The target is a group 1 family glycosyl transferase from Streptococcus pneumoniae. Its binding site combines helices and loops, with nonpolar side chains alongside acidic ones.

Target sequence: MESIIKNKKIIAINNGINVSNSDLDVVGVQDFKKEFCIPNNKKIICYIGRLDPEKRPDRFLEFAEKLFLVREDVIFIMAGNGSMWAALKEKICYLKCRDNFRLLGEIYPATIVYQISDLLYIPSDTEGIPMCVLESMSQGTPVLASNVGGLSEIIEHRVDGFLFEKEDVEGVCACANFLLNDSEYLKYIGENSKSKIRKHFSVQKMFVETMRVYDELLEKSGHG

Starting minibinder, 63 residues: MTDEERLKQFQALLAQLLKQYIEAEEAVKNDPTEENRDRLRRVGLQKAYALIIIEKLEERIAQ

Modelled complex:
Amino acid sequence: MESIIKNKKIIAINNGINVSNSDLDVVGVQDFKKEFCIPNNKKIICYIGRLDPEKRPDRFLEFAEKLFLVREDVIFIMAGNGSMWAALKEKICYLKCRDNFRLLGEIYPATIVYQISDLLYIPSDTEGIPMCVLESMSQGTPVLASNVGGLSEIIEHRVDGFLFEKEDVEGVCACANFLLNDSEYLKYIGENSKSKIRKHFSVQKMFVETMRVYDELLEKSGHG
Amino acid sequence: MTDEERLKQFQALLAQLLKQYIEAEEAVKNDPTEENRDRLRRVGLQKAYALIIIEKLEERIAQ
Repeated sequence: MESIIKNKKIIAINNGINVSNSDLDVVGVQDFKKEFCIPNNKKIICYIGRLDPEKRPDRFLEFAEKLFLVREDVIFIMAGNGSMWAALKEKICYLKCRDNFRLLGEIYPATIVYQISDLLYIPSDTEGIPMCVLESMSQGTPVLASNVGGLSEIIEHRVDGFLFEKEDVEGVCACANFLLNDSEYLKYIGENSKSKIRKHFSVQKMFVETMRVYDELLEKSGHG
Repeated sequence: MTDEERLKQFQALLAQLLKQYIEAEEAVKNDPTEENRDRLRRVGLQKAYALIIIEKLEERIAQ
């Protein structure tokens, strides 16, 4: 138990990101929370991604300070690294919510962070392929996101996630506060997002298998 | 950029991702490490993303 958490921590510290599991049980979750001093009786909102300007991790800090003004039962987790690391670490020290903040560094695989979190907030100015959003949806962790890139094509607002104008931190805070007070609705949104990803993943698998069958038939006729 | 141009781009992306997915499946079959399984899962999510976008674009173009 303790060695599993130590091994993950050691790997992350050594710039190696090679964690040996993708599905953690309750014991692994408790070990992770203990290692990073995450209380069991608090809500968790995470940011996962690079700590670089276009991802706006600074906007996550603004969000956390605003939300802390109305509730103190939230732990804010940032998993990732980037050019803004030192500046963010220093700024967090001066926030009113500093004791509720956890700056984890890179976590690989990040699956456990999605699994322990009640919400993911992606405050980006731009997005290419939004892997963190897709990961969160696949884990059933509801997403609050800036409406940038193709996100309006993968998230249906209020059905399987929530989209905001990227500057609308107040709106994100109001939404987060509402969702954290309605666990049934939060779970419902998470299940919707998970179902959407599962549906499209399954359709693709069937298509690949069909292509293999055709390739096998063509290969037999070609080999004569 | 038009929806038709975006559709072509995402169709090309999907073709690349299908190839990568097959390669990742073979890698897991030959060497089932956590790294190889994670790569397969991530490529699978990228494929799902491309399919969702293509589906939405086709709906808009058909209107």

Initially, the binder's helix 2 makes most of the contacts, meeting target residues including M131, L134, E135, E153, I154 and H200. Every structure and binding outcome here is computed rather than measured. Each step is compared with the template, the best design so far.

## Step 1: Position 52

Does I to L at position 52 weaken the interaction? The binder's I52, in helix 2, rests against target I154 and H200.

Result: Yes, the predicted interaction weakens greatly. L52 keeps H200 but loses I154, and the binder shifts, suggesting that side-chain shape matters here.

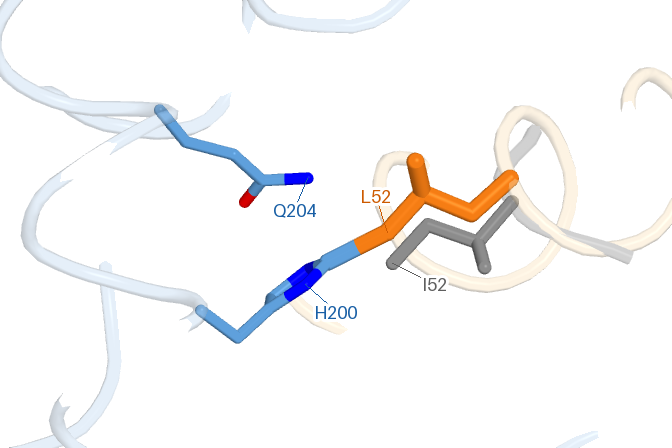
I to L at position 52 near target H200 and Q204, with the old binder overlaid on the new pose (old side chain gray, new orange, target blue). These views use one predicted model apiece and draw its polar contacts as dashes; the text counts only contacts that most of the models share.

## Step 2: Positions 25 and 34

Would E to Q at position 25 plus E to H at position 34 disrupt binding? Binder E25 (helix 1) has no stable partner, and E34 (helix 2) grazes target N21.

Result: Yes, modelled binding is severely disrupted. Q25 remains unengaged, while H34 forms a backbone hydrogen bond with target Y108. The binder shifts and its L45 loses target E135, though neither substitution can be blamed individually.

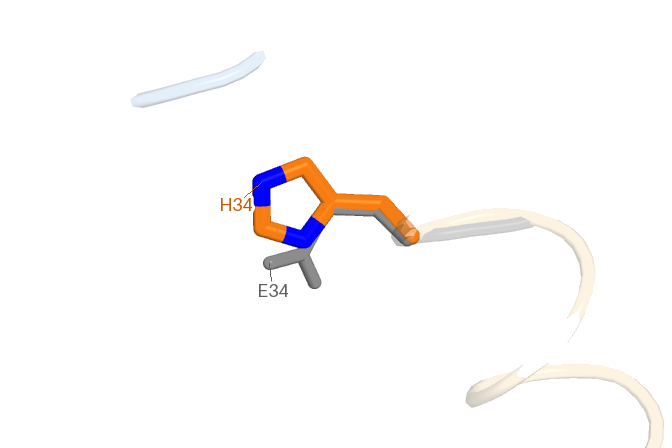
E to H at position 34, with the old binder overlaid on the new pose.

## Step 3: Positions 6 and 21

Can R to H at position 6 plus Y to M at position 21 be regarded as beneficial? In helix 1, R6 forms a salt bridge with target E153, and Y21 brushes target F201.

Result: No, the pair is predicted to be highly detrimental. H6 hydrogen-bonds to E153, M21 has no lasting contact, and the pose shifts. Losing the charge pairing may contribute.

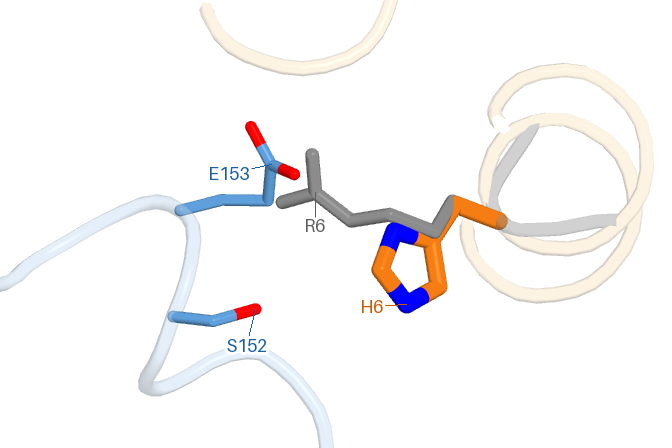
R to H at position 6, overlaid near target S152 and E153.

## Step 4: Positions 34 and 35

How does E to S at position 34 plus E to R at position 35 stack up against the template? These helix 2 glutamates only skim target N21 and Y108, respectively.

Result: Far behind it on predicted binding. Both new residues merely graze Y108, yet the binder shifts. Such faint contacts do not explain the decline.

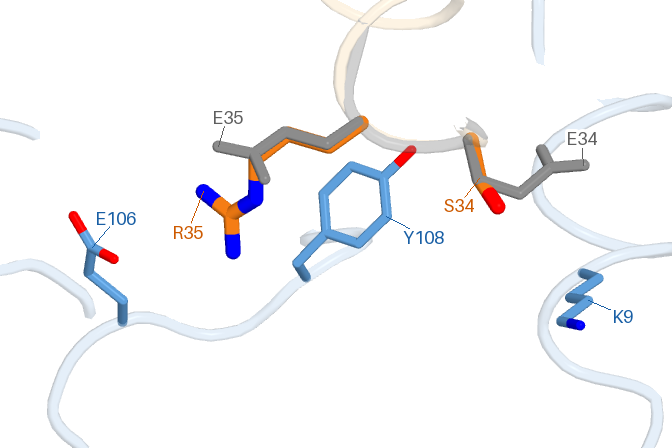
E to S at position 34 and E to R at position 35, overlaid near target K9, E106 and Y108.

## Step 5: Positions 6 and 52

Can you tell me if R to A at position 6 plus I to M at position 52 compromises binding? R6 pairs with target E153, and I52 touches target I154 and H200.

Result: Yes, predicted binding is badly compromised. The variant cannot be placed reliably, so its contacts are unknown. The lost charge, the altered shape or both could be responsible.

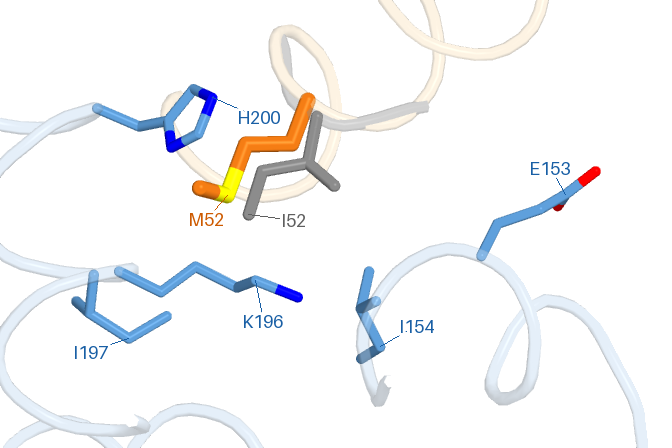
I to M at position 52, placed on the earlier pose near target I154 and H200.

## Step 6: Position 41

Does R to H at position 41 weaken the interaction? R41, in helix 2, forms a salt bridge with target E135.

Result: No, the predicted interaction tightens, and this variant becomes the template. H41 both hydrogen-bonds to E135 and lies against it, so a compact polar ring may fit better. Binder I53 gains target G150, although binder R42 loses its own salt bridge to E135.

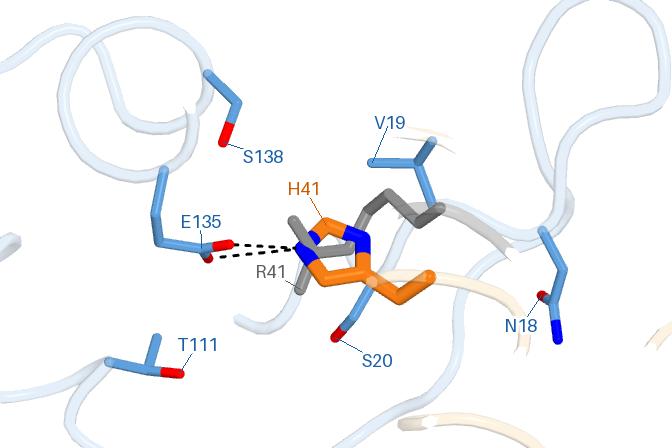
R to H at position 41 near target N18, E135 and S138.

## Step 7: Position 22

Would I to F at position 22 disrupt binding? I22, in helix 1, makes no consistent target contact.

Result: No, modelled binding looks undisturbed, and the template stays. F22 is equally unengaged, which probably explains the tolerance.

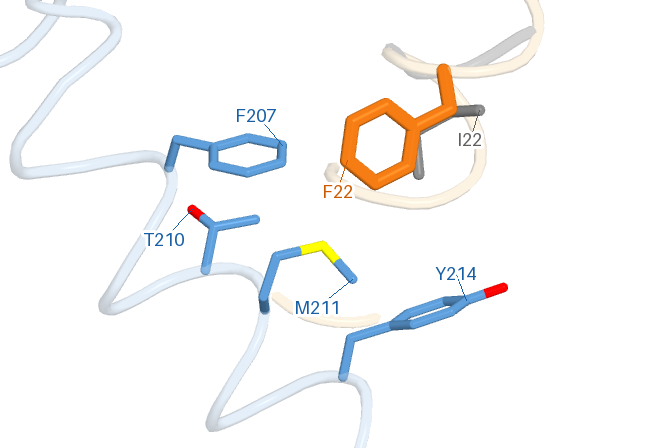
I to F at position 22 near target F207, M211 and Y214.

## Step 8: Positions 37 and 46

Can R to Q at position 37 plus Q to F at position 46 be considered beneficial? In helix 2, R37 lacks a steady partner, while Q46 contacts target I129 and M131.

Result: No, the computed effect is strongly detrimental. Q37 brushes target N18, F46 keeps only I129, and the pose shifts. Binder R42 also loses M131, perhaps because the rigid ring fits poorly, though its effect is not isolated.

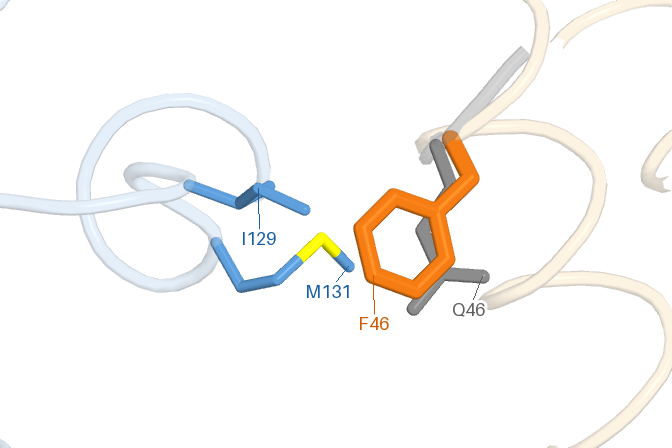
Q to F at position 46 near target I129 and M131.

## Step 9: Position 48

How does A to Y at position 48 compare with the template? A48, in helix 2, sits against target H200.

Result: Far behind it in the prediction. Y48 still touches H200, but the binder adopts a different pose. Tyrosine is probably too bulky for the original arrangement.

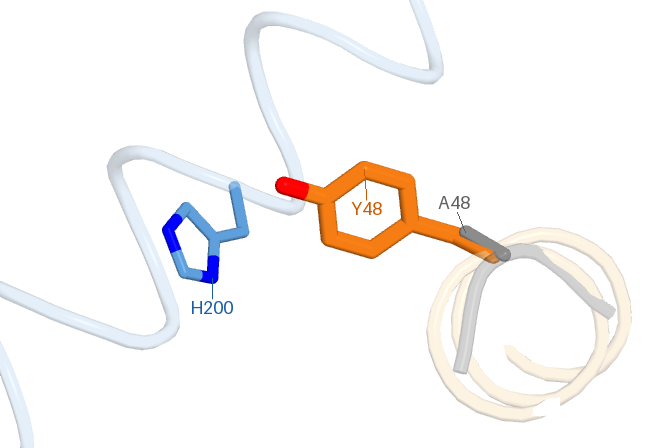
A to Y at position 48, overlaid near target H200.

## Step 10: Positions 47 and 48

Does K to M at position 47 plus A to V at position 48 compromise binding? In the current template, K47 has no stable contact, and A48 touches target H200.

Result: It doesn't; it strengthens predicted binding, and both substitutions join the template. M47 meets target Q204, F207 and V208, while V48 meets target H200, F201 and Q204. Broader nonpolar packing likely helps, though the credit cannot be divided.

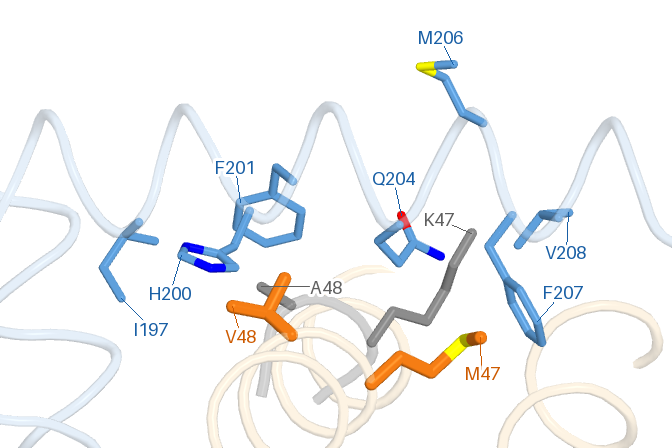
K to M at position 47 and A to V at position 48 near target H200, F201, Q204, F207 and V208.

## Step 11: Position 51

Does L to N at position 51 weaken the interaction? L51, in helix 2, leans on target V203 and Q204.

Result: Yes, it weakens the modelled interaction. N51 keeps Q204 and hydrogen-bonds to target H200 but loses V203. The new bond apparently cannot replace nonpolar packing.

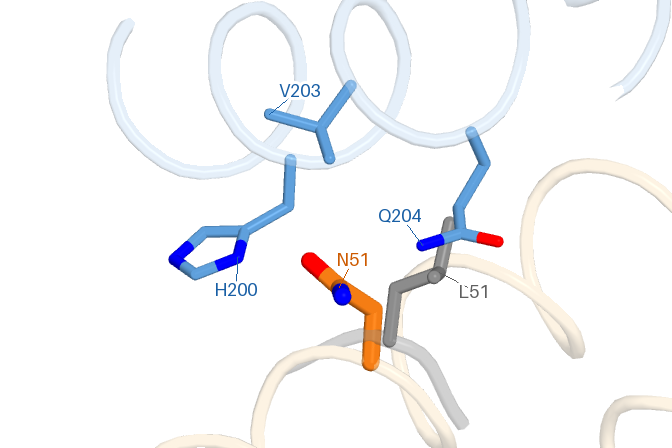
L to N at position 51 near target H200, V203 and Q204.

## Step 12: Positions 42 and 52

Would R to E at position 42 plus I to V at position 52 disrupt binding? In helix 2, R42 touches target M131, and I52 touches target I154 and H200.

Result: Yes, predicted binding suffers. Both positions keep their partners, so contacts alone give no explanation. Valine may fill less space, or E42 may repel target E135.

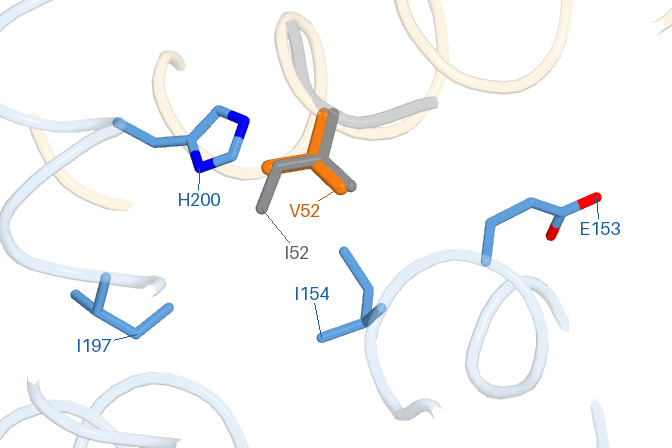
I to V at position 52 near target I154, I197 and H200.

## Step 13: Position 44

Can G to Y at position 44 be regarded as beneficial? G44, in helix 2, scarcely reaches target F201 and Q204.

Result: No, it is predicted to be very detrimental. Y44 presses against both, but binder L45 and V48 lose F201, and binder M47 loses target F207. The ring seems to crowd out its neighbours.

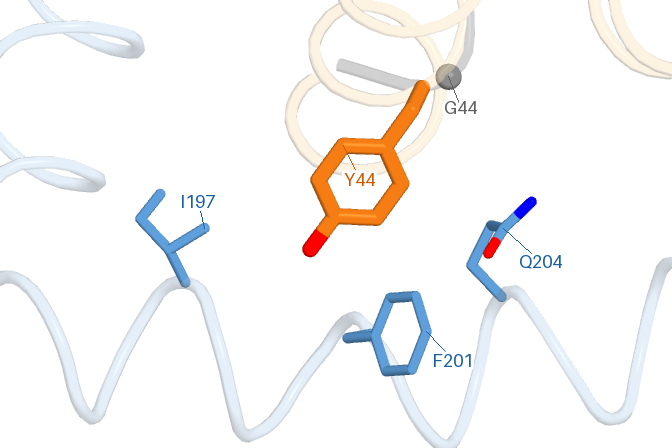
G to Y at position 44 near target I197, F201 and Q204.

## Step 14: Positions 22 and 35

How does I to L at position 22 plus E to R at position 35 stack up against the template? Binder I22 is unengaged, and E35 grazes target Y108.

Result: Roughly level on computed binding, so neither is kept. L22 skims target V208, R212 and D215, and R35 has no lasting partner. Both positions appear peripheral.

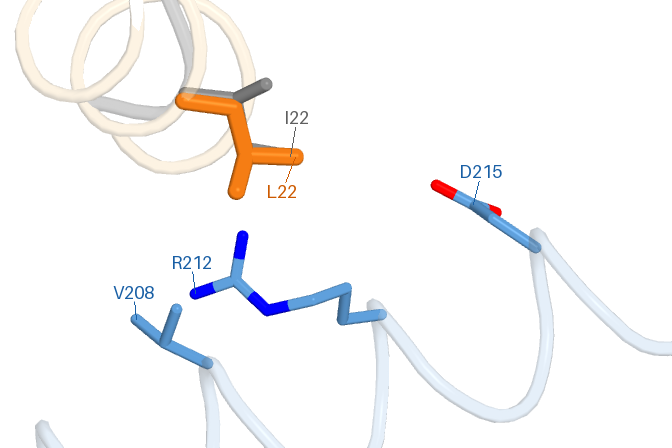
I to L at position 22 near target V208, R212 and D215.

## Step 15: Position 52

Can you tell me if I to S at position 52 compromises binding? I52 lies against target I154 and H200.

Result: Yes, modelled binding is compromised. S52 hydrogen-bonds to H200 but loses I154, while binder E55 loses its bond to H200. Serine is probably too small and polar here.

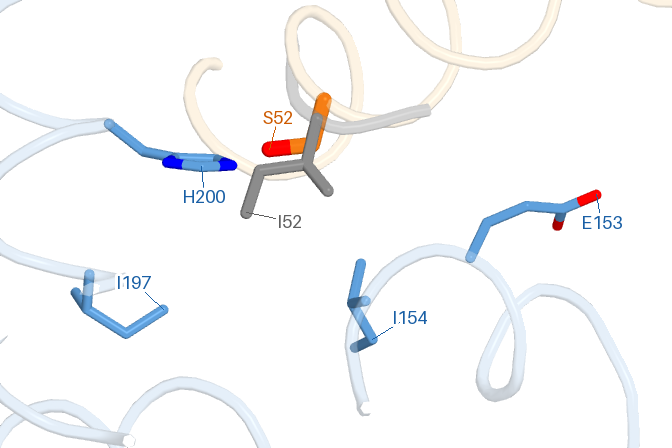
I to S at position 52 near target I154, I197 and H200.

## Step 16: Positions 21 and 41

Does Y to I at position 21 plus H to N at position 41 weaken the interaction? Y21 now contacts target Q204 and V208, while H41 touches and hydrogen-bonds to target E135.

Result: Yes, the predicted interaction weakens. I21 keeps both partners, but N41 has none. Losing E135 is a plausible cause, although neither substitution is tested alone.

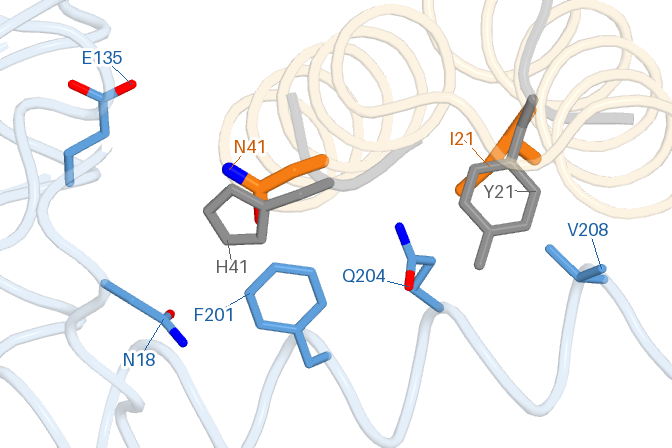
Y to I at position 21 and H to N at position 41 near target E135, Q204 and V208.

## The final design

The best design comes from step 10 and is predicted to bind far better than the start. It carries R to H at position 41, K to M at position 47 and A to V at position 48.

Final sequence: MTDEERLKQFQALLAQLLKQYIEAEEAVKNDPTEENRDRLHRVGLQMVYALIIIEKLEERIAQ

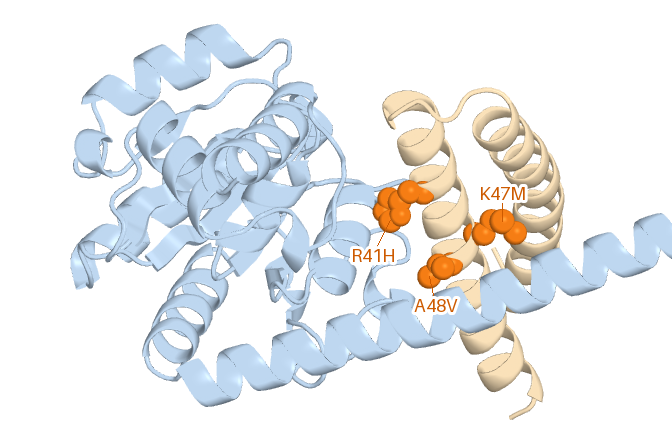
The final complex, with the target pale blue, the binder pale orange and the substituted side chains as orange spheres.

## What does this target want?

The predictions favor a largely nonpolar face on binder helix 2. L45 and Y49 cover the target around L134, M47 and V48 extend toward target F207 and F201, and L51 meets target V203. Position 52 favors isoleucine against target I154 and H200, since every variant replacing it fares worse. On helix 1, L14 and L18 add packing against F207.

Around that face, the models favor polar partners for the target's acids: histidine at position 41 for E135, and arginines at positions 6 and 60 for E153, though position 60 is untested. Binder position 22 tolerates other nonpolar residues.

The predictions argue against bulky rings at binder positions 44 and 48, and possibly 46, and against trading nonpolar packing at positions 51 and 52 for hydrogen bonds.